Client: This site on a bacterial VapC family toxin, from a type II toxin-antitoxin system, mixes greasy side chains with acidic and basic ones. How can an antibody cover the former while satisfying the charges around them?

The target sequence is: MLDTHVWFWYLVGSDRLPPGLRDAIDDALGELWLSPISVWELCMLDERGRVRLEPDRRSWVEEALGRLPLEEASLNREVALVSSEVELAQRDPADRFLAATALVFGLTLLTVDERLTNAPGIPTRSS

The starting antibody Fv is: VH: EVQLQQSGPELVKPGASVKMSCKASGYTFTSYEINWVKQSHGKSLEWIGRIWPGIGRPFYNQKFKGKATLTVDKSSRTAHMELRSLTSADSALYFCVRKRLVGISDNDYWGQGTTVTVSS VL: DILLTQSPAILSVSPGERVSFSCRASQSVGSSLHWYQQRTNGSPRLVIKYASTLASGIPSRFSGSGSGTDFTLSINSVESEDIADYYCQQDNYSTSTFGGGTKLEIK

Computed backbone of the complex, before any changes:
């Protein structure tokens, strides 16, 4: 499962994506997952001027989802319940939902966020 | 750093086929797509199609369906384009272009081009 | 498909003059229009992306404007290194088309 920044960096060819994570994505093509929360989070980053989704958010997201094959890790009731139980150092709602999604779907979360990689019980890969 | 080394000039007869190559180096081949562009003698540019080495599925400009075939070889990091049933209209300079998967980038990289000359 | 018409075919100007290149689309492309420079024996180089955004490494004397169907590339004070062919391109993620080009010459 890709976190929001890892998904974005892969698609735009960013050097910020660690080579180990790039290799993991390339080795797992056809087995990649994305949460709807990552789509929402990317849109919020664009709204705040932290990224630029040219020419517009909808067109960018539709192209991105058409280019890289991803399974949808749905935001379902179990994810919602588990998100309330996840113990994270910070109370970021997006991080809680991403962590919960990885647990419910039995996925490894590809992320560089130390708050997620340092959280016990959440399967992550950061390199 | 990034290099796209295209194969040398081709002089071919009408009705023949030609296959040109675009060898990539200095980046992760499967993380970017390859586009192909034709430049005719009037300097007009035409987009032929694209192929992403990650899946190997080509996508064509409808004008070039049946004329061009795009393939990739991941082991040699090489993209290929084959043009079939050549006519004088196919005489042109052909570029391969490395592009990121989504959007126009300042980092898009153009090969040097392969000249195809079709003579009767 | 979307047809891009560039005019004029040739621009001849003196060094230091302002020059403008025109590109007209047969139907609206929003802001999804890009400009390329191609010097003799060179490959195309991105100058302007998304109608008005200057590409990295391109001098600030270059600018772009327009939306919908009518687009303009401008050079505020032409220099000898700007001698090239200039192309507009539309890219709607499905297909891409180019204009016929405008040649810039210096008198």
């Amino acid at each position: 499962m890709l976190d929001t920044h890892v998904w974005f960096w892969y698609l735009v060819g960013s050097d910020r994506l660690p080579p180990g994570l790039r290799d993991a994505i390339d080795d797992a093509l056809g087995e990649l997952w994305l949460s709807p929360i990552s789509v929402w989070e990317l849109c919020m980053l664009d709204e705040r001027g932290r990224v630029r989704l040219e020419p517009d958010r909808r067109s960018w997201v539709e192209e991105a989802l058409g280019r890289l094959p991803l399974e949808e890790a749905s935001l379902n009731r179990e994810v919602a319940l588990v998100s309330s139980e996840v113990e994270l150092a910070q109370r970021d709602p997006a991080d809680r939902f991403l962590a919960a999604t990885a647990l419910v779907f039995g996925l490894t979360l590809l992320t560089v966020d130390e708050r997620l990689t340092n959280a016990p019980g959440i399967p992550t890969r950061s390199s | 750093e990034v290099q796209l080394q295209q194969s040398g000039p081709e002089l071919v007869k009408p009705g023949a086929s030609v296959k040109m190559s675009c060898k990539a180096s200095g980046y992760t081949f499967t993380s970017y797509e390859i586009n192909w562009v034709k430049q005719s003698h009037g300097k007009s540019l035409e987009w032929i199609g694209r192929i992403w080495p990650g899946i190997g599925r080509p996508f064509y400009n409808q004008k070039f369906k049946g004329k061009a075939t795009l393939t990739v070889d991941k082991s040699s990091r090489t993209a290929h384009m084959e043009l079939r049933s050549l006519t004088s209209a196919d005489s042109a300079l052909y570029f391969c272009v490395r592009k990121r998967l989504v959007g126009i980038s300042d980092n898009d990289y153009w090969g040097q081009g392969t000249t195809v000359t079709v003579s009767s | 498909d979307i047809l891009l018409t560039q005019s004029p075919a040739i621009l001849s100007v003196s060094p230091g003059e302002r020059v403008s290149f025109s590109c007209r689309a047969s139907q609206s492309v929003g802001s999804s229009l890009h400009w390329y420079q191609q010097r003799t024996n060179g490959s195309p180089r991105l100058v302007i992306k998304y109608a008005s955004t200057l590409a990295s490494g391109i001098p600030s004397r270059f600018s772009g404007s327009g939306s919908g169907t009518d687009f303009t590339l401008s050079i505020n004070s032409v220099e000898s290194e700007d001698i090239a062919d200039y192309y507009c391109q539309q890219d709607n993620y499905s297909t891409s088309t180019f204009g016929g080009g405008t040649k810039l010459e210096i008198k």

Consultant: It needs to match both shape and polarity, since burying an unpartnered charge is costly. All structures and outcomes here are model predictions rather than measurements. Numbering runs sequentially along each chain, and each variant is compared with the parent sequence, the best design up to that point.

Client: Heavy Ser31 hydrogen-bonds to target Arg22 and Asp26. What does serine 31 to alanine do?

Consultant: The variant ranks lower, and its binding position becomes uncertain. Alanine lacks a hydroxyl, so losing those hydrogen bonds is the likely cost.

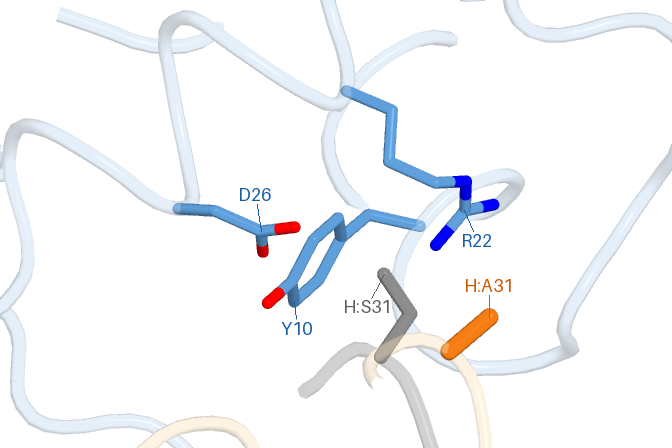
Heavy serine 31 to alanine near target Tyr10, Arg22 and Asp26, with the old side chain gray, the new one orange and the target blue. In every panel, a dashed line is a polar contact in that particular model; the description keeps to bonds found in a majority of the models.

Client: Take heavy glycine 54 to proline, heavy arginine 100 to proline and light serine 32 to lysine together. The old residues respectively graze target Leu29, rest against Val12 and graze Pro55.

Consultant: Predicted affinity rises, and this becomes the parent sequence. Heavy Pro54 meets target Asp26, heavy Pro100 keeps the Val12 contact, and light Lys32 forms a salt bridge with Glu63. The antibody shifts, bringing heavy Leu101 and Val102 against target Arg67, while heavy Thr30 and Ser31 lose their hydrogen bonds to Asp26. Stiffer loops and the charge pair may both help, but this variant cannot separate them.

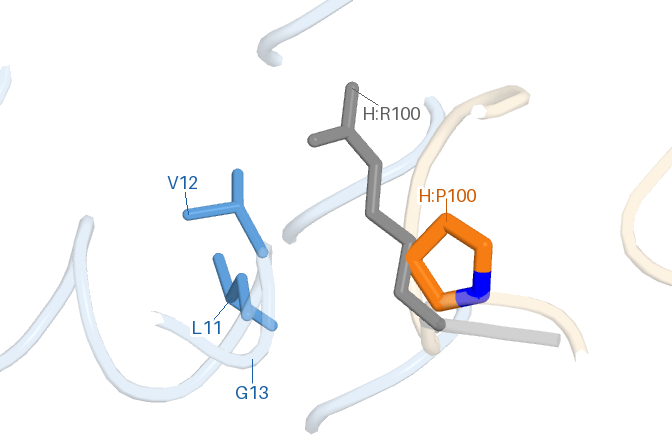
Heavy arginine 100 to proline beside target Leu11, Val12 and Gly13.

Client: Heavy Arg50 sits near target Arg67, positive against positive. What about arginine 50 to phenylalanine?

Consultant: It ranks lower. The phenylalanine hardly reaches Arg67, and removing the apparent repulsion brings no net benefit. The contacts do not explain why.

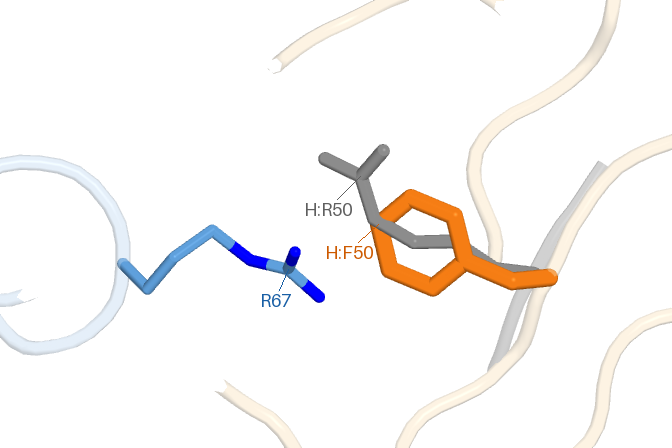
Heavy arginine 50 to phenylalanine near target Arg67.

Client: Heavy Pro54 lies against target Asp26. How does proline 54 to arginine fare?

Consultant: Predicted affinity falls sharply, and no reliable binding arrangement emerges. Although arginine could in principle pair with aspartate, the loop may depend on proline's compact ring and restricted backbone.

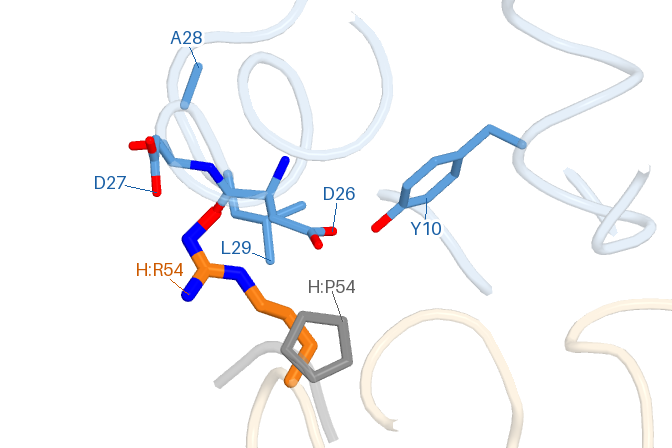
Heavy proline 54 to arginine among target Tyr10, Asp26, Asp27, Ala28 and Leu29.

Client: Light Thr53 just brushes target Arg52 and Glu54. What happens with threonine 53 to aspartate?

Consultant: This one ranks lower. The aspartate makes a salt bridge with Arg52 but also lies near the negative Glu54, and that repulsion may outweigh the attraction.

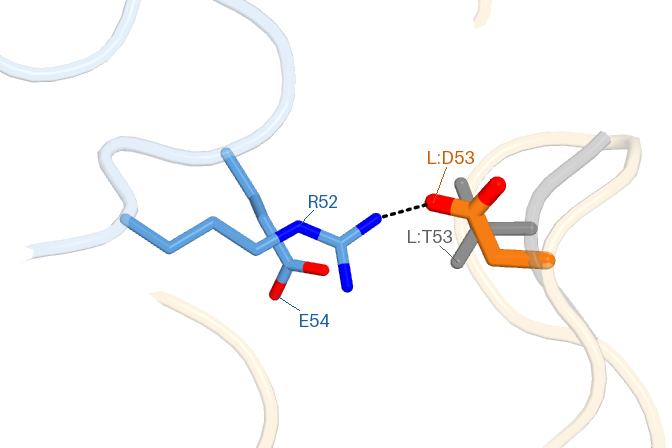
Light threonine 53 to aspartate beside target Arg52 and Glu54.

Client: Suppose we pair heavy serine 31 to phenylalanine with light tyrosine 93 to arginine. The serine hydrogen-bonds to target Arg22, and the tyrosine now rests on Gly66 and Arg67.

Consultant: Predicted affinity falls. The phenylalanine touches Arg22 without a hydrogen bond, and light Arg93 finds no lasting partner. Heavy Leu101 also loses its backbone hydrogen bond to target Leu11, and heavy Pro100 leaves Val12. Bulk at one position or positive charge at the other could be responsible.

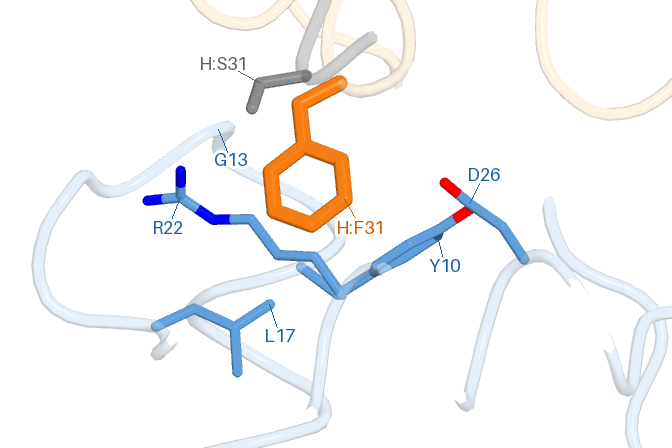
Heavy serine 31 to phenylalanine near target Tyr10, Gly13, Leu17, Arg22 and Asp26.

Client: And heavy tryptophan 52 to leucine, heavy glycine 103 to serine and light tyrosine 93 to serine? The tryptophan contacts target Tyr10, the glycine backbone bonds to Glu63, and the tyrosine covers Gly66 and Arg67.

Consultant: The combination ranks far lower and cannot be placed on the target with confidence. It gives up aromatic surface and may restrict a backbone shape that glycine permits, though no single substitution can be blamed.

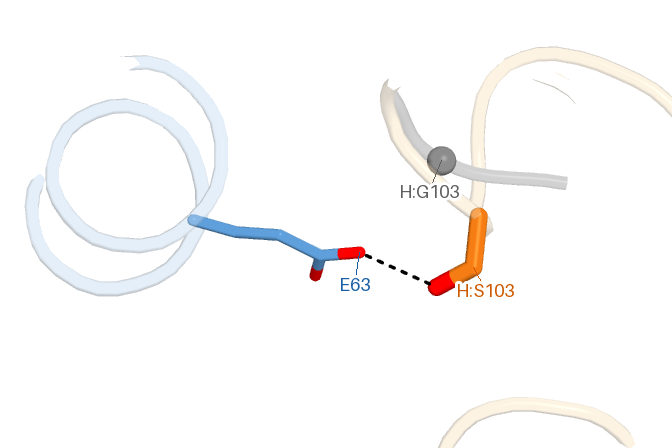
Heavy glycine 103 to serine beside target Glu63.

Client: What of heavy proline 54 to glycine, restoring the starting residue where proline meets target Asp26?

Consultant: There is a large fall in predicted affinity. Glycine only skims target Leu29, and heavy Leu101 loses its packing against Arg67. Heavy Thr30 regains its bond to Asp26 and heavy Trp52 reaches Leu29 and Leu68, without compensating. This isolates Pro54 as important in this parent sequence, probably because it holds the loop's shape.

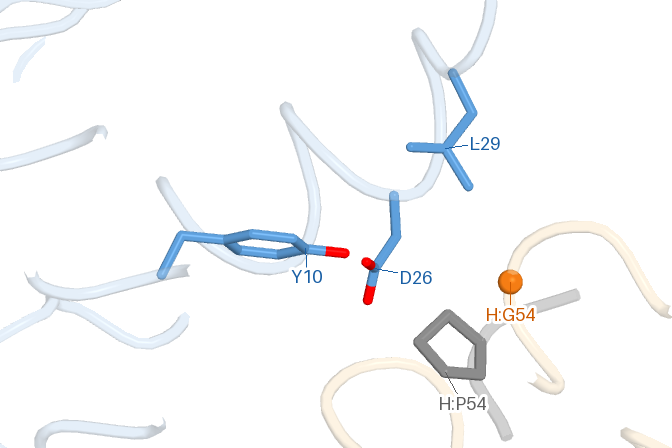
Heavy proline 54 to glycine near target Tyr10, Asp26 and Leu29.

Client: Light Tyr93 lies over target Gly66 and Arg67. How does tyrosine 93 to tryptophan compare?

Consultant: It ranks about level, so tyrosine stays. Tryptophan contacts target Glu63 and Arg67, suggesting that either ring can cover this stretch of helix.

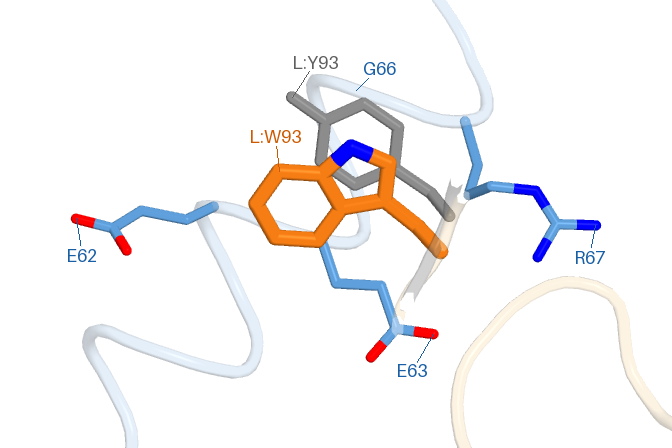
Light tyrosine 93 to tryptophan beside target Glu62, Glu63, Gly66 and Arg67.

Client: Consider heavy arginine 50 to lysine, next to target Arg67, together with light tyrosine 93 to methionine, over Gly66 and Arg67.

Consultant: Predicted affinity is essentially unchanged, and neither is kept. Lysine preserves the positive charge, while methionine lies along target Glu63, Gly66 and Arg67. Heavy Thr30 gains a bond to Asp26, but heavy Pro100 and Leu101 let go of Val12 and Leu11. Gains and losses may cancel.

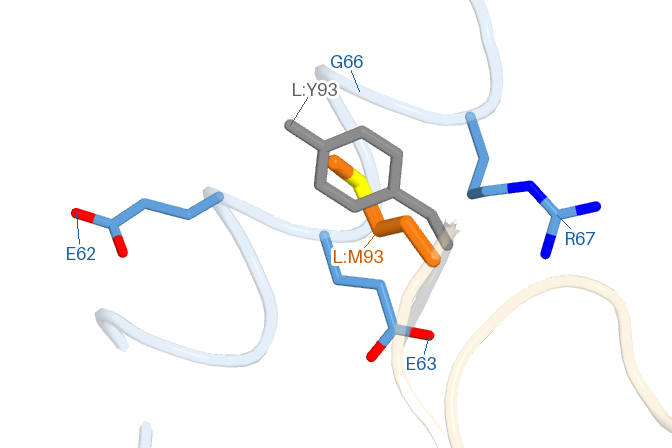
Light tyrosine 93 to methionine beside target Glu62, Glu63, Gly66 and Arg67.

Client: Heavy Val102 nestles among target Leu11, Trp60, Glu63, Ala64 and Arg67, with a backbone hydrogen bond to Leu11. What does valine 102 to phenylalanine do?

Consultant: The variant ranks much lower, with no dependable model of the complex. The pocket probably fits valine closely and has no room for a ring.

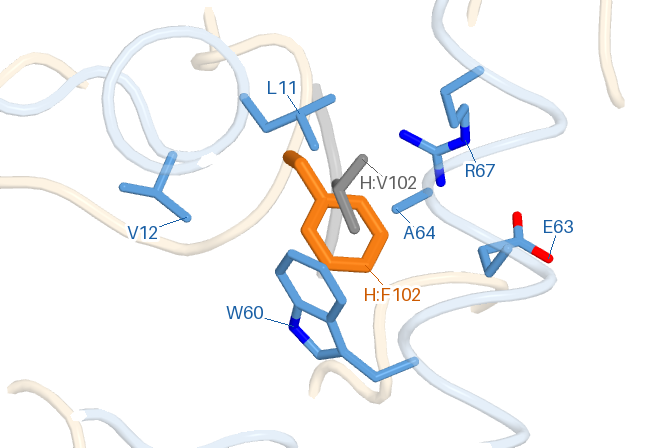
Heavy valine 102 to phenylalanine among target Leu11, Val12, Trp60, Glu63, Ala64 and Arg67.

Client: Heavy Pro100 rests against target Val12. What about proline 100 to threonine?

Consultant: The ranking hardly moves, and proline stays. Threonine lightly touches target Leu11 and Val12. Heavy Tyr32 and Leu101 lose their hydrogen bonds to Gly13 and Leu11, while heavy Trp52 gains contact with Leu68. Proline seems dispensable here, although the contacts do not show why those losses cost so little.

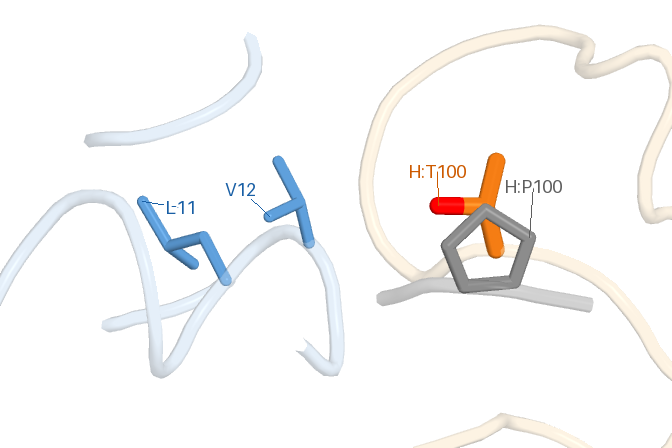
Heavy proline 100 to threonine near target Leu11 and Val12.

Client: How about heavy isoleucine 55 to leucine with light alanine 55 to leucine? The isoleucine touches target Leu29, and the alanine has no consistent target contact.

Consultant: This pair ranks higher and becomes the parent sequence. Heavy Leu55 keeps the Leu29 contact, heavy Trp52 joins it there, and light Lys32 settles against target Pro55. Light Leu55 still has no regular partner on the target. Subtly improved packing is plausible, but either substitution could supply it.

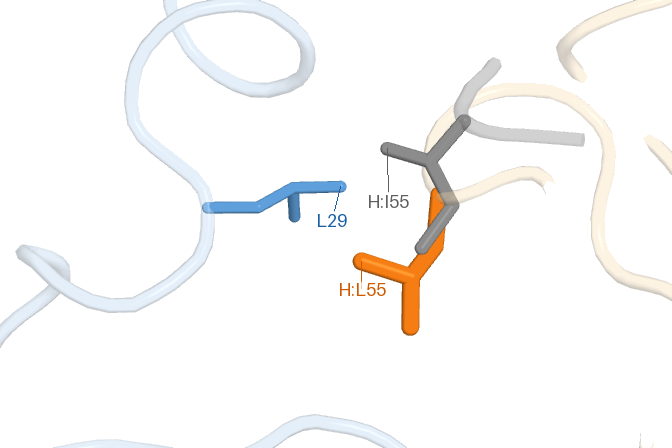
Heavy isoleucine 55 to leucine beside target Leu29.

Client: Heavy Leu101 contacts target Leu11 and Arg67 and bonds to both through its backbone, while light Asp91 grazes Arg67. What follows from heavy leucine 101 to phenylalanine plus light aspartate 91 to tyrosine?

Consultant: Predicted affinity falls steeply. Phenylalanine reaches target Leu68 but loses the backbone bond to Leu11, and the tyrosine only brushes Glu63 and Arg67. Heavy Tyr32 leaves target Gly13, and heavy Ser31 moves toward it from Arg22. The added bulk may displace the loops, though losing the acid near Arg67 could also matter.

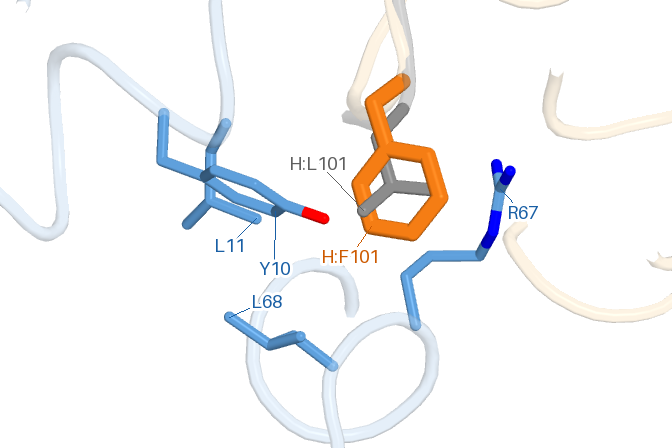
Heavy leucine 101 to phenylalanine among target Tyr10, Leu11, Arg67 and Leu68.

Client: In this parent sequence, heavy Ser31 touches and hydrogen-bonds to target Arg22. What does serine 31 to alanine do here?

Consultant: It ranks higher and is carried forward. Alanine stays against Arg22, while heavy Trp52 and Leu55 lose contact with target Leu29. In the starting design, where this substitution ranks lower, serine also bonds to target Asp26. With that bond already gone, the hydroxyl may no longer repay the cost of shedding its water.

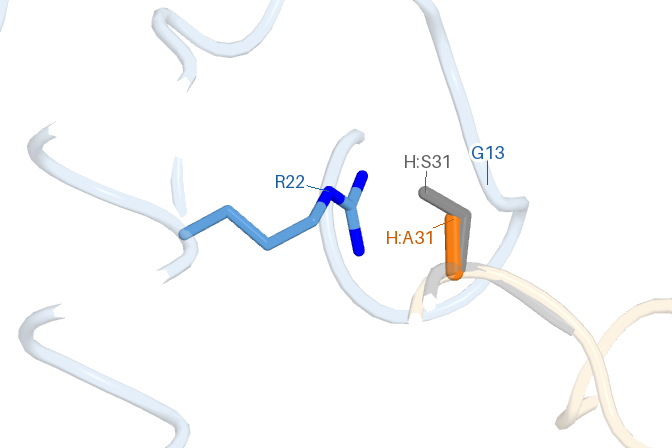
Heavy serine 31 to alanine near target Gly13 and Arg22.

Client: Heavy Asp106 makes no persistent contact with the target. What about aspartate 106 to glutamate?

Consultant: Predicted affinity holds about steady, so aspartate remains. Glutamate also stays clear of the target and carries the same charge, which probably explains the indifference.

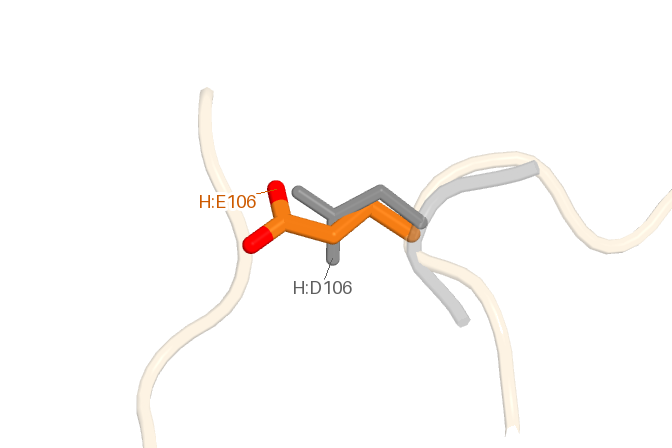
Heavy aspartate 106 to glutamate, with no target residue close enough to draw.

Client: Take tyrosine 32 to asparagine, glutamate 33 to leucine and leucine 101 to methionine, all heavy. The tyrosine bonds to the backbone of target Gly13, the glutamate forms a salt bridge with Arg67, and the leucine engages Leu11 and Arg67.

Consultant: The variant ranks far lower. Asparagine loses hold of the target, and heavy Leu33 merely grazes Arg67. Methionine keeps the Leu11 contact and the backbone bond to Arg67, but heavy Val102 loses its backbone bond to Leu11. Several polar anchors disappear at once, which likely accounts for the fall, though their shares are unknown.

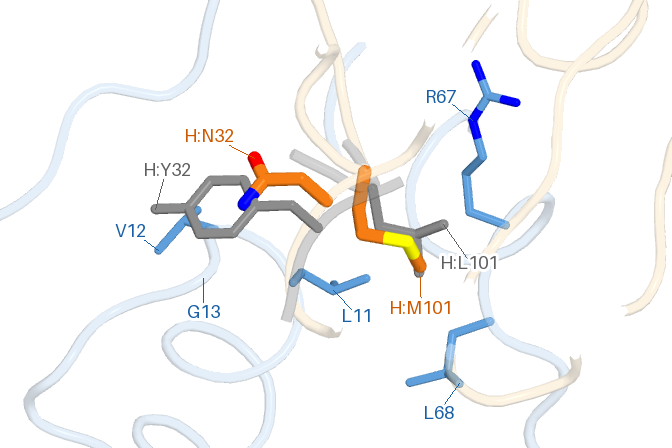
Heavy leucine 101 to methionine and tyrosine 32 to asparagine near target Leu11, Val12, Gly13, Arg67 and Leu68.

Client: Which design comes out best overall?

Consultant: The one carrying heavy Ala31, Pro54, Leu55 and Pro100 with light Lys32 and Leu55. It ranks far higher than the start, and its interface is predicted with confidence.

Its sequence is: VH: EVQLQQSGPELVKPGASVKMSCKASGYTFTAYEINWVKQSHGKSLEWIGRIWPPLGRPFYNQKFKGKATLTVDKSSRTAHMELRSLTSADSALYFCVRKPLVGISDNDYWGQGTTVTVSS VL: DILLTQSPAILSVSPGERVSFSCRASQSVGSKLHWYQQRTNGSPRLVIKYASTLLSGIPSRFSGSGSGTDFTLSINSVESEDIADYYCQQDNYSTSTFGGGTKLEIK

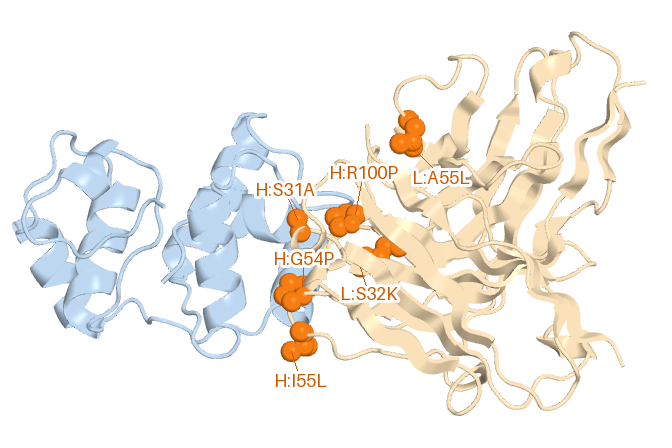
The whole final complex, with the target pale blue, the antibody pale orange and side chains that differ from the start as orange spheres.

Client: So what does this target want from a binder?

Consultant: The predictions favor a compact hydrophobic core, with heavy Leu101 and Val102 bonding through their backbones to target Leu11, and the valine fitting beside Trp60 and Ala64. They also favor proline at heavy 54, against target Asp26. Heavy 31 does best small, with serine preferred when it reaches Asp26 and alanine in the later setting.

Around that core, the best design keeps heavy Tyr32 on target Gly13, heavy Trp52 on Tyr10, heavy Glu33 paired with Arg67 and heavy Gly103 bonded to Glu63, although these are changed only in combinations. Light Lys49 pairs with target Glu54, and light Lys32 and Tyr50 cover Pro55. Light 93 appears to accept several large uncharged side chains, and heavy 100 takes proline or threonine.

The predictions argue against phenylalanine at heavy 102 or 50, arginine or glycine at heavy 54, and an acid at light 53, where a new salt bridge comes with a like-charged neighbor.